An antibody that spans the face of a β-sheet has to satisfy two kinds of chemistry at once: it must cover exposed hydrophobic side chains while finding partners for the charged and polar groups around them. That was the problem posed by an archaeal amino acid-binding ACT domain protein, where phenylalanines and isoleucines lay among glutamates, arginines and a lysine. All structures and changes in binding described here were computed, and none was confirmed by measurement.

The target sequence was: MDECIITQLSIFVNNEPGRLAAVAKTLEDCKVNMKACNLAESTEFGILRAIVDDPDAAAERLTAKGVIVKKTELVGVKISDVPGSLYRPAAALGEAGVNIEYGYAFTGKDVEGLLMRVDDPAKAVDVLKKAGLELIKGSEI

The starting antibody Fv was: VH: EVQLQQSGAELVKPGASVKISCKASGYDFTSVSMNWVKQSRGKSLEWIGYIKPKNGATNYNQRFKGKATLTVDKSSSTAYIQLNSLTSEDSAVYYCARPEIKPNPGLAYWGQGTSVTVSS VL: DIVMTQTTSSLSASLGDRVTISCRASQDIQDILNWYQQKPDGTVKLLLYYADLLDSGVPSRFSGSGSGTDYSLTISNLEPEDIATYYCQQSYDKQRTFGGGTKLEIK

The predicted pose of the binder on its target:
Amino acid sequence: MDECIITQLSIFVNNEPGRLAAVAKTLEDCKVNMKACNLAESTEFGILRAIVDDPDAAAERLTAKGVIVKKTELVGVKISDVPGSLYRPAAALGEAGVNIEYGYAFTGKDVEGLLMRVDDPAKAVDVLKKAGLELIKGSEI
Amino acid sequence: EVQLQQSGAELVKPGASVKISCKASGYDFTSVSMNWVKQSRGKSLEWIGYIKPKNGATNYNQRFKGKATLTVDKSSSTAYIQLNSLTSEDSAVYYCARPEIKPNPGLAYWGQGTSVTVSS
Amino acid sequence: DIVMTQTTSSLSASLGDRVTISCRASQDIQDILNWYQQKPDGTVKLLLYYADLLDSGVPSRFSGSGSGTDYSLTISNLEPEDIATYYCQQSYDKQRTFGGGTKLEIK
């Protein structure tokens, strides 16, 4: 298991009034501590992307409540709040042929950076390390 | 047991209309959308649209606007598709299908299909 | 509309084989992709939803994978009952679309 692979929960939601609140209530009832989230929407459906404590247990509890959830592998790179911080990881991955499907900011206790879903997580980790970039570890979130 | 029972095969002339029924049983008819899917002989499945029985709201595939009209009768738990101005290109098997009651992107339950043949 | 492409229209395999059926979307559909099995008698069954989640009662020899625009269905240890046409379908957009289908024959 690569310590630089971060597990996101990907939670399917209907994009109707009250549906996100219902999912949020279910998360509360399952005692899921959400450290970060992002809502990705289509025209009718959405995916709530969440970084949580103990994603395996959280996914099991959510599934038991009838929530459609899957675990998604992400790669995180530490970035600073200076110009060019996003360019270097993006360029390194692009030159290596690794596609970034989406990304979003993550700010944790003592770490901040960009979480990315990529088409090849293991290759992405290798490419980013060889480019001298510092990766976010699963233990840091 | 969830069942979607469709009306029988139809043989119709060009220019006519036909109305196909899909009677639902084994669940709360108003809880989920009812979808309709077309399959011409030897061809892929084509999504036609859905109707939400609770309020009658519809979402149509743009290619079927004006061709298909989706309706429901809540008192009989029956969904309908009406096809107008029939041509030979409308000859196909028509399915009703619904998702799970909990939010789910897939169509978990399908009717048996209704064959429509348009011939002069 | 989002175009769903199944490049392989038919394939033939032996009992016990592993086969993979591909499906490509014309844009990112964020894993909101379903797989259906249509038996020769016309019966349609949902196999997988959300790219890789098995519908209730579907054998574990069926699996899904992929993300973004590229998805696949894998059937391991083929059985005679797997003779069918397999369709992918996206529910990401309100204008739902199906792939062209892949017919599986067992020799």
């Amino acid at each position: 298991m690569d310590e630089c692979i971060i597990t996101q929960l990907s939670i399917f939601v209907n994009n109707e009034p009250g549906r996100l609140a219902a999912v949020a209530k279910t998360l509360e009832d399952c005692k899921v501590n959400m450290k970060a989230c992002n809502l990705a929407e289509s025209t009718e459906f959405g995916i709530l992307r969440a970084i949580v404590d103990d994603p395996d247990a959280a996914a099991e509890r959510l599934t038991a409540k009838g929530v459609i959830v899957k675990k998604t592998e992400l790669v995180g790179v530490k970035i600073s709040d200076v110009p060019g911080s996003l360019y270097r990881p993006a360029a390194a991955l692009g030159e290596a042929g690794v596609n970034i499907e989406y990304g979003y900011a993550f700010t944790g206790k003592d770490v901040e950076g960009l979480l990315m879903r990529v088409d090849d997580p293991a290759k992405a980790v290798d490419v980013l390390k060889k480019a001298g970039l510092e990766l976010i570890k699963g233990s840091e979130i | 047991e969830v069942q979607l029972q469709q009306s029988g095969a139809e043989l119709v002339k060009p220019g006519a209309s036909v109305k196909i029924s899909c009677k639902a049983s084994g669940y709360d008819f108003t809880s989920v959308s009812m979808n309709w899917v077309k399959q011409s002989r030897g061809k892929s499945l084509e999504w036609i649209g859905y109707i939400k029985p609770k309020n009658g709201a519809t979402n149509y595939n743009q290619r079927f606007k004006g061709k298909a009209t989706l309706t429901v009768d809540k008192s009989s738990s029956t969904a309908y598709i009406q096809l107008n101005s029939l041509t030979s290109e409308d000859s196909a098997v028509y399915y009703c299908a619904r998702p799970e009651i909990k939010p789910n992107p897939g169509l978990a339950y399908w009717g048996q299909g209704t064959s429509v043949t348009v011939s002069s | 509309d989002i175009v769903m492409t199944q490049t392989t229209s038919s394939l033939s395999a032996s009992l016990g084989d592993r086969v993979t059926i591909s499906c490509r979307a014309s844009q990112d559909i964020q894993d909101i992709l379903n797989w259906y099995q249509q038996k020769p008698d016309g019966t349609v069954k949902l196999l997988l939803y959300y790219a890789d989640l098995l519908d209730s009662g579907v054998p574990s020899r069926f699996s899904g994978s992929g993300s973004g625009t590229d998805y696949s269905l894998t059937i391991s240890n083929l059985e005679p009952e797997d003779i069918a046409t397999y369709y992918c379908q996206q529910s990401y957009d309100k204008q739902r679309t199906f792939g062209g289908g892949t017919k599986l024959e067992i020799k």

Heavy- and light-chain residues carry the prefixes H: and L:, and target residues carry none. Numbering is sequential along each chain. Each candidate was made from the working design, the best obtained so far, and compared with it.

The first candidate had leucine in place of H:Lys102, a CDR-H3 residue that rested against Gly66. Set against the working design, it was predicted to be a roughly equivalent binder. Leucine only grazed Gly66, which suggested that neither this contact nor the positive charge contributed much. The replacement was not kept.

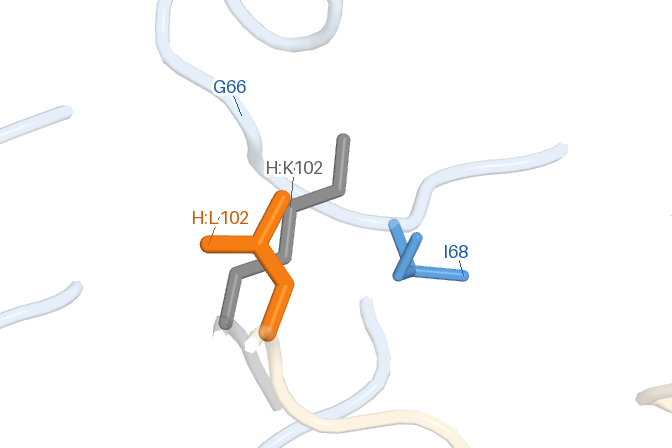
Leucine in place of H:Lys102 near Gly66 and Ile68, with the old side chain gray, the new one orange and target residues blue. Dashes in these pictures mark polar contacts in a single prediction; the text goes by what most predictions agree on, which may be fewer bonds.

Further along CDR-H3, tryptophan was put in place of H:Pro105, which lay against Phe12. Predicted binding was far weaker than that of the working design, and no reliable bound structure emerged. The indole was probably too large for the space between loop and sheet.

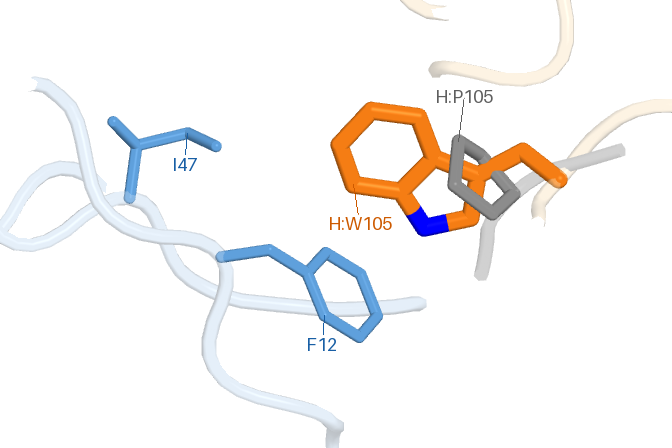
Tryptophan in place of H:Pro105, with Phe12 and Ile47.

In CDR-L2, L:Tyr50 covered Ile47, Ile68 and Lys70, and its backbone formed a hydrogen bond with Lys70. With glutamine in place of this tyrosine, the computed affinity fell steeply. The complex could not be modelled with confidence, but a flexible amide was presumably a poor substitute for a broad ring over nonpolar carbon.

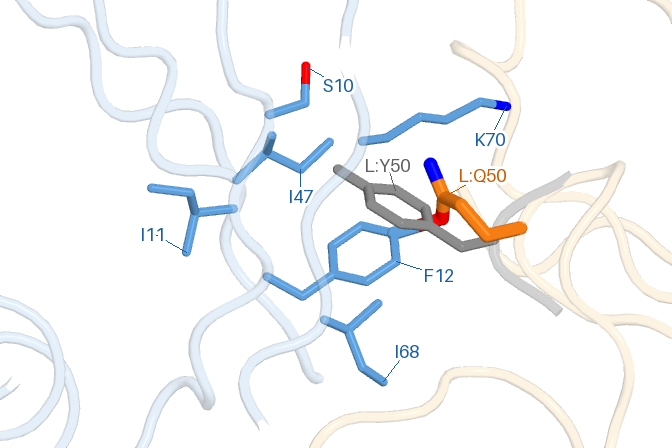
Glutamine in place of L:Tyr50, with Phe12, Ile47, Ile68 and Lys70.

Arginine in place of the same L:Tyr50 left the predicted hold on the target much looser, again without a dependable binding geometry. Although its guanidinium group is flat, it would have brought a positive charge near the isoleucines and Lys70. Loss of the aromatic ring was the simplest explanation common to both replacements, and tyrosine stayed.

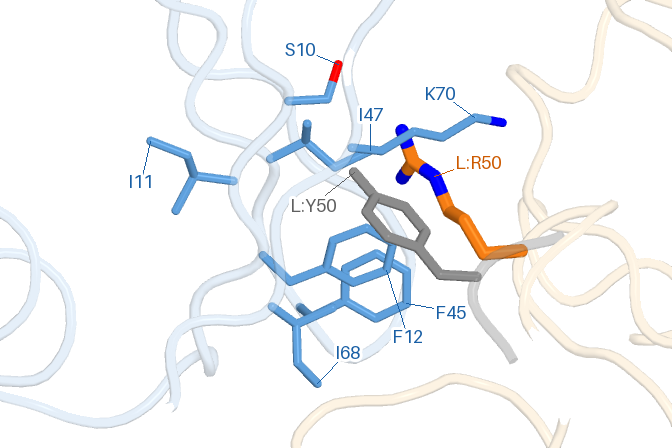
Arginine in place of L:Tyr50, with Phe12, Phe45, Ile47, Ile68 and Lys70.

The next candidate had serine in place of H:Ile101, a CDR-H3 residue with no consistent target contact. Its predicted strength of binding grew greatly. Serine itself only brushed Ile68, but its neighbours changed: H:Lys102 formed a salt bridge with Glu16, H:Pro103 lost Asn14 and gained Ile68, and H:Pro105 reached Phe45. Removing a bulky, branched side chain had apparently let the loop settle differently on the sheet. This became the working design.

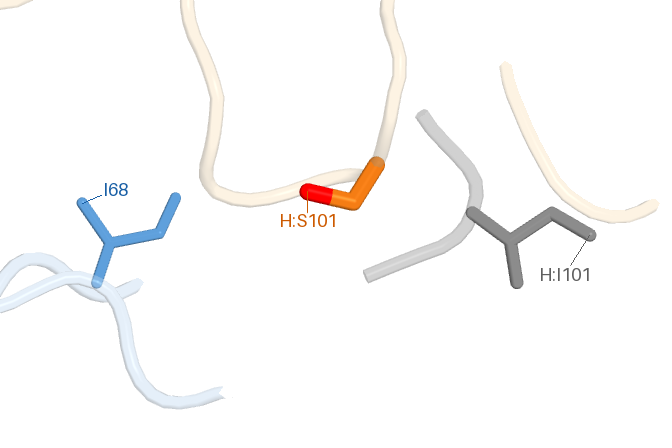
Serine in place of H:Ile101, with Ile68.

Proline was then put in place of H:Lys102, now the partner of Glu16. This variant was computed to bind about as well as the working design. The salt bridge disappeared, while both the new proline and H:Pro103 lay against Asn14. Either that packing compensated or the ion pair was worth little. Lysine was retained.

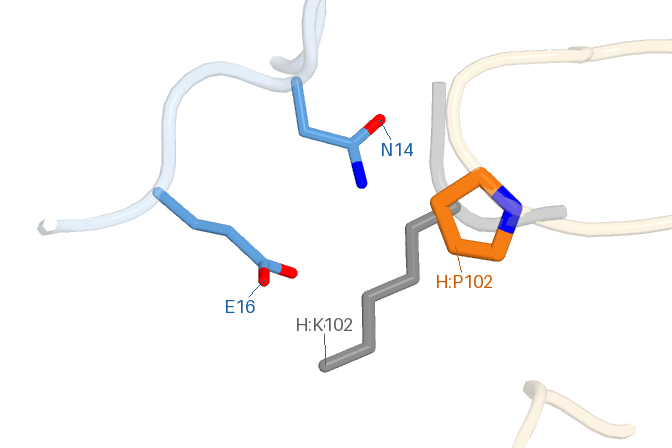
Proline in place of H:Lys102, with Asn14 and Glu16.

Next came aspartate in place of H:Pro103, which touched Val13 and Ile68. Modelled binding was stronger than that of the working design. Aspartate kept the Val13 contact, formed a hydrogen bond with the backbone of Asn14 and made a salt bridge with Arg19. The backbone of H:Lys102 also bonded to Asn14. The carboxylate seemed to satisfy polar groups that proline could not, outweighing a new approach of like charges between L:Asp28 and Glu101. The replacement was carried forward.

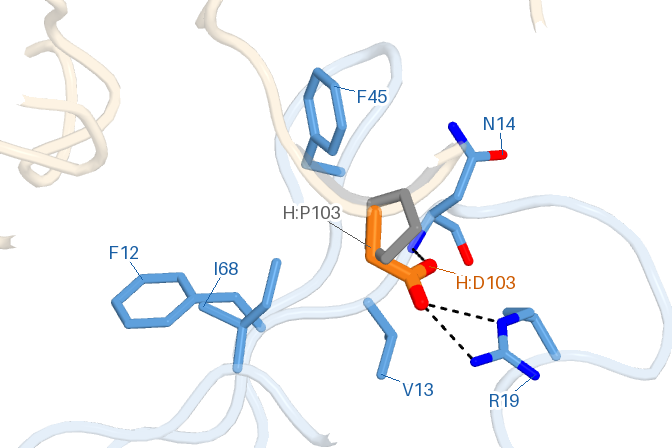
Aspartate in place of H:Pro103, with Val13, Asn14, Arg19 and Ile68.

In CDR-L3, L:Arg96 formed a salt bridge with Glu44. With lysine in place of the arginine, the predicted affinity stayed about where it was. Lysine made the same ion pair, so either cation appeared to serve. The working design kept arginine.

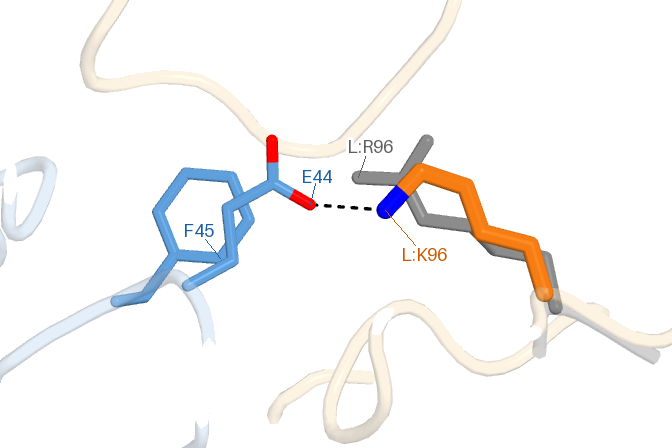
Lysine in place of L:Arg96, with Glu44 and Phe45.

One candidate combined methionine in place of H:Ser101, which skimmed Ile68, with proline in place of H:Asp103, the partner of Val13, Asn14 and Arg19. The pair left the modelled hold far looser and was discarded. Methionine found no stable contact. Proline touched Phe12, Val13, Asn14, Phe45 and Ile68, yet the salt bridge to Arg19 and the loop's hydrogen bonds to Asn14 were gone. Broad packing apparently did not replace those polar interactions, and renewed bulk at H:101 may have added to the cost.

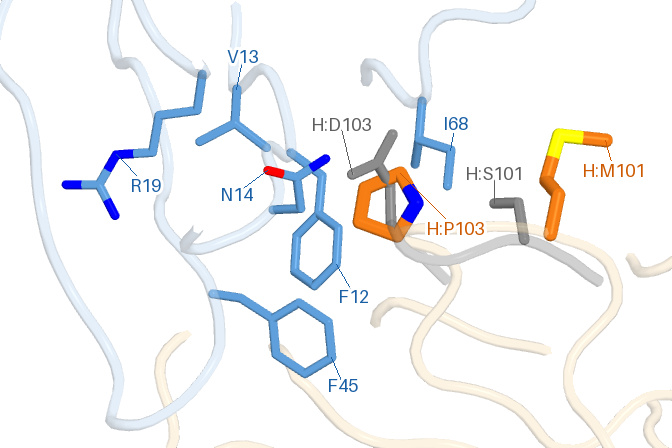
Proline in place of H:Asp103 and methionine in place of H:Ser101, with Phe12, Val13, Asn14, Arg19, Phe45 and Ile68.

Serine in place of H:Pro105, which rested on Phe45, was then combined with lysine in place of L:Arg96, the partner of Glu44. The computed strength of binding grew. Serine still met Phe45 and lysine still paired with Glu44, so the contacts offered no explanation. Since lysine alone had been neutral, serine was the likelier cause, perhaps because a small residue without proline's ring eased the fit of the loop. Both replacements entered the working design.

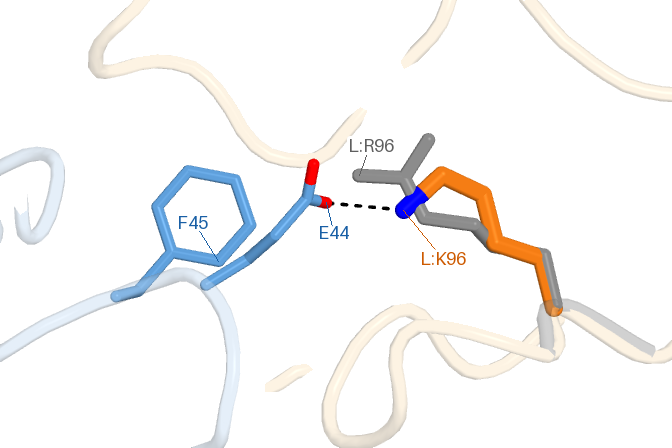
Lysine in place of L:Arg96, with Glu44 and Phe45.

Another candidate had phenylalanine in place of H:Asn104 and tryptophan in place of the framework residue L:Tyr49. Both original residues leaned on Ile68. The variant was predicted to be a much weaker binder and was dropped. Both new rings touched Ile68, and tryptophan also reached Phe12, but L:Tyr50 shifted from Ile68 toward Ile47 and Lys70, while H:Asp103 lost Val13 and its hydrogen bond to Asn14. The added bulk may have crowded out better interactions, although neither replacement could be blamed alone.

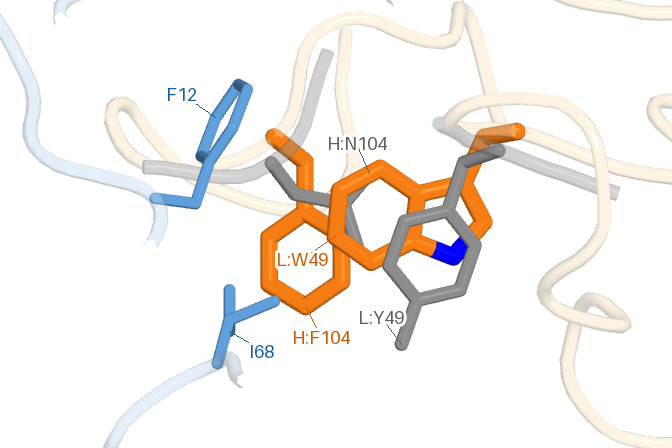
Phenylalanine in place of H:Asn104 and tryptophan in place of L:Tyr49, with Phe12 and Ile68.

In CDR-H2, H:Tyr50 lay against Glu44 and hydrogen-bonded to it. Lysine in place of this residue was paired with threonine in place of H:Asp103, which engaged Val13, Asn14 and Arg19. Predicted binding was weaker than that of the working design, which therefore stood. Lysine formed a salt bridge with Glu44, and threonine touched Val13 and Asn14. However, the Arg19 ion pair was lost, along with the hydrogen bonds to Asn14 and one from the L:Tyr92 backbone to Thr43. Another cation for the already paired Glu44 seemed insufficient compensation, though the two effects were not separated.

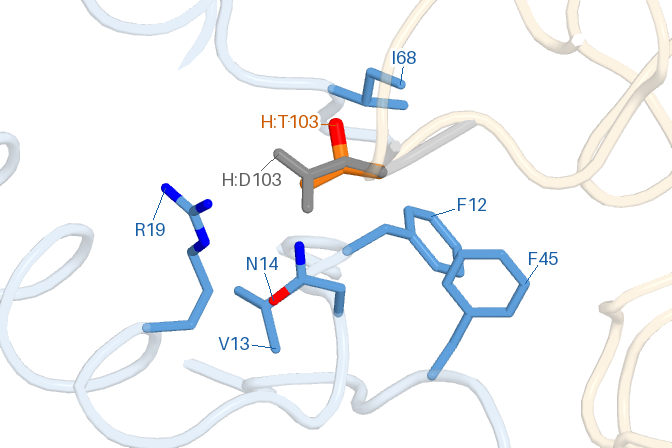
Threonine in place of H:Asp103, with Val13, Asn14 and Arg19.

Phenylalanine in place of H:Asn104, the neighbour of Ile68, was also tried with alanine in place of L:Tyr50, which by then covered Phe12 and Ile68 and bonded through its backbone to Lys70. The computed affinity fell, and neither replacement was kept. Alanine preserved the backbone bond and the Phe12 contact but lost Ile68, while phenylalanine only skimmed Phe45 and Ile68. L:Ile32 gained Phe12 and Ile47, and L:Lys94 paired with Glu44, but L:Tyr92 lost its hydrogen bonds to Thr43. The result again fitted a preference for the tyrosine ring, without isolating it.

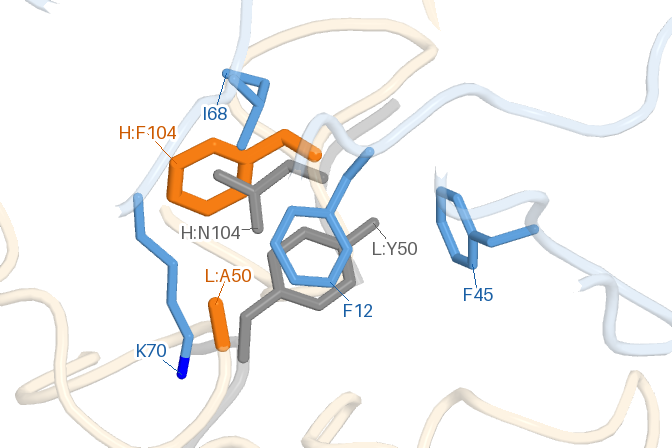
Alanine in place of L:Tyr50 and phenylalanine in place of H:Asn104, with Phe12, Phe45, Ile68 and Lys70.

In CDR-L2, L:Leu53 lay against Lys70. Glycine in place of this leucine left the predicted hold looser. Glycine made no lasting contact, and L:Tyr49 lost Ile68. Leucine had probably both covered the hydrocarbon stem of Lys70 and supported the nearby tyrosine, and it was retained.

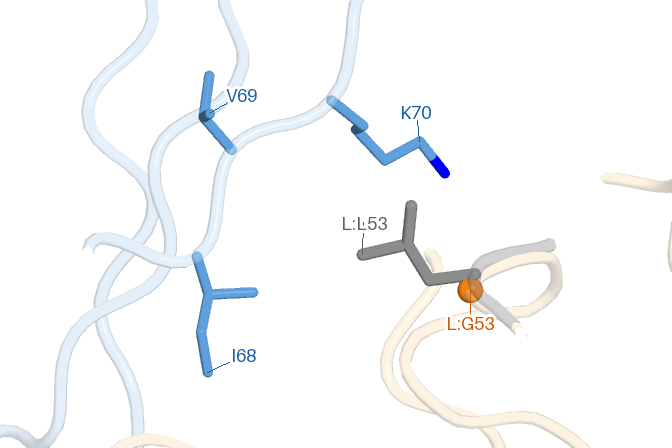
Glycine in place of L:Leu53, with Ile68, Val69 and Lys70.

Alanine in place of that same L:Leu53 was combined with glycine in place of L:Ser91, a CDR-L3 residue in glancing contact with Ser42 and Phe45. The expected strength of binding shrank. Glycine only grazed Glu44 and Phe45, alanine failed to reach Lys70 consistently, and L:Tyr49 again lost Ile68. The repeated pattern pointed to the missing leucine side chain, although a contribution from glycine could not be excluded.

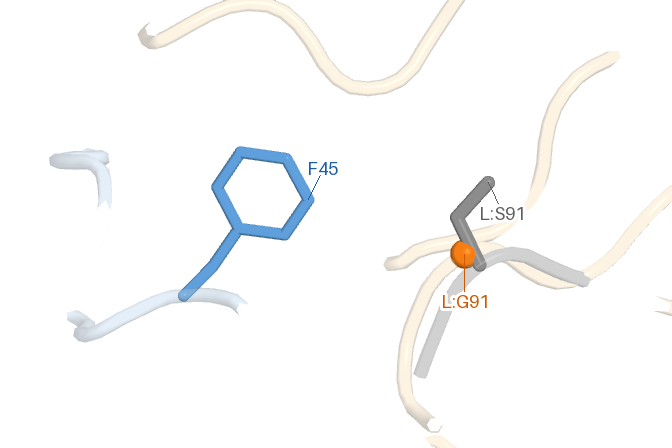
Glycine in place of L:Ser91, with Phe45.

The best design overall thus carried H:Ser101, H:Asp103, H:Ser105 and L:Lys96. It was predicted to bind far more strongly than the starting antibody, through a confidently modelled interface.

Its sequence was: VH: EVQLQQSGAELVKPGASVKISCKASGYDFTSVSMNWVKQSRGKSLEWIGYIKPKNGATNYNQRFKGKATLTVDKSSSTAYIQLNSLTSEDSAVYYCARPESKDNSGLAYWGQGTSVTVSS VL: DIVMTQTTSSLSASLGDRVTISCRASQDIQDILNWYQQKPDGTVKLLLYYADLLDSGVPSRFSGSGSGTDYSLTISNLEPEDIATYYCQQSYDKQKTFGGGTKLEIK

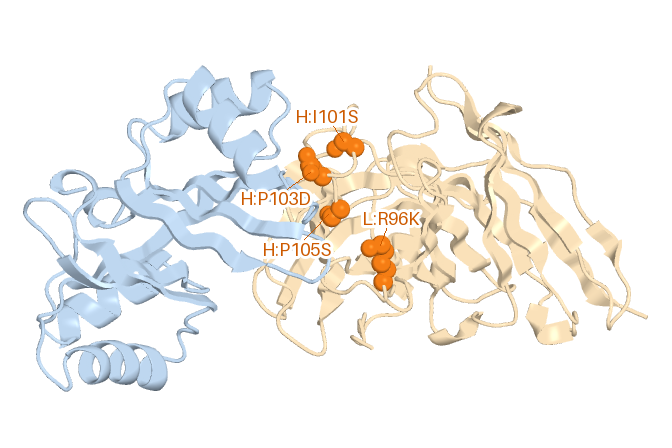
The final complex, with the target pale blue, the binder pale orange and the side chains that differ from the start as orange spheres.

For this target, the predictions favored a hydrophobic centre covered without crowding. L:Tyr50 supplied an aromatic ring over Phe12 and Ile68, flanked by L:Tyr49 and by L:Leu53 against Lys70. In CDR-H3 they favored small residues at H:101 and H:105, and a carboxylate at H:103 to engage Arg19 and the backbone of Asn14. H:102 was tolerant, as was L:96 of either cation opposite Glu44. The design also retained L:Asp31 against Lys70 and Arg117, L:Asp52 against Lys70, and CDR-L3 backbone bonds to Ser42 and Thr43, although these positions were never varied. The predictions counted against glutamine or arginine at L:50, shortening L:Leu53, and tryptophan at H:105. They also disfavored combinations that added large rings around Ile68 or gave up the aspartate at H:103.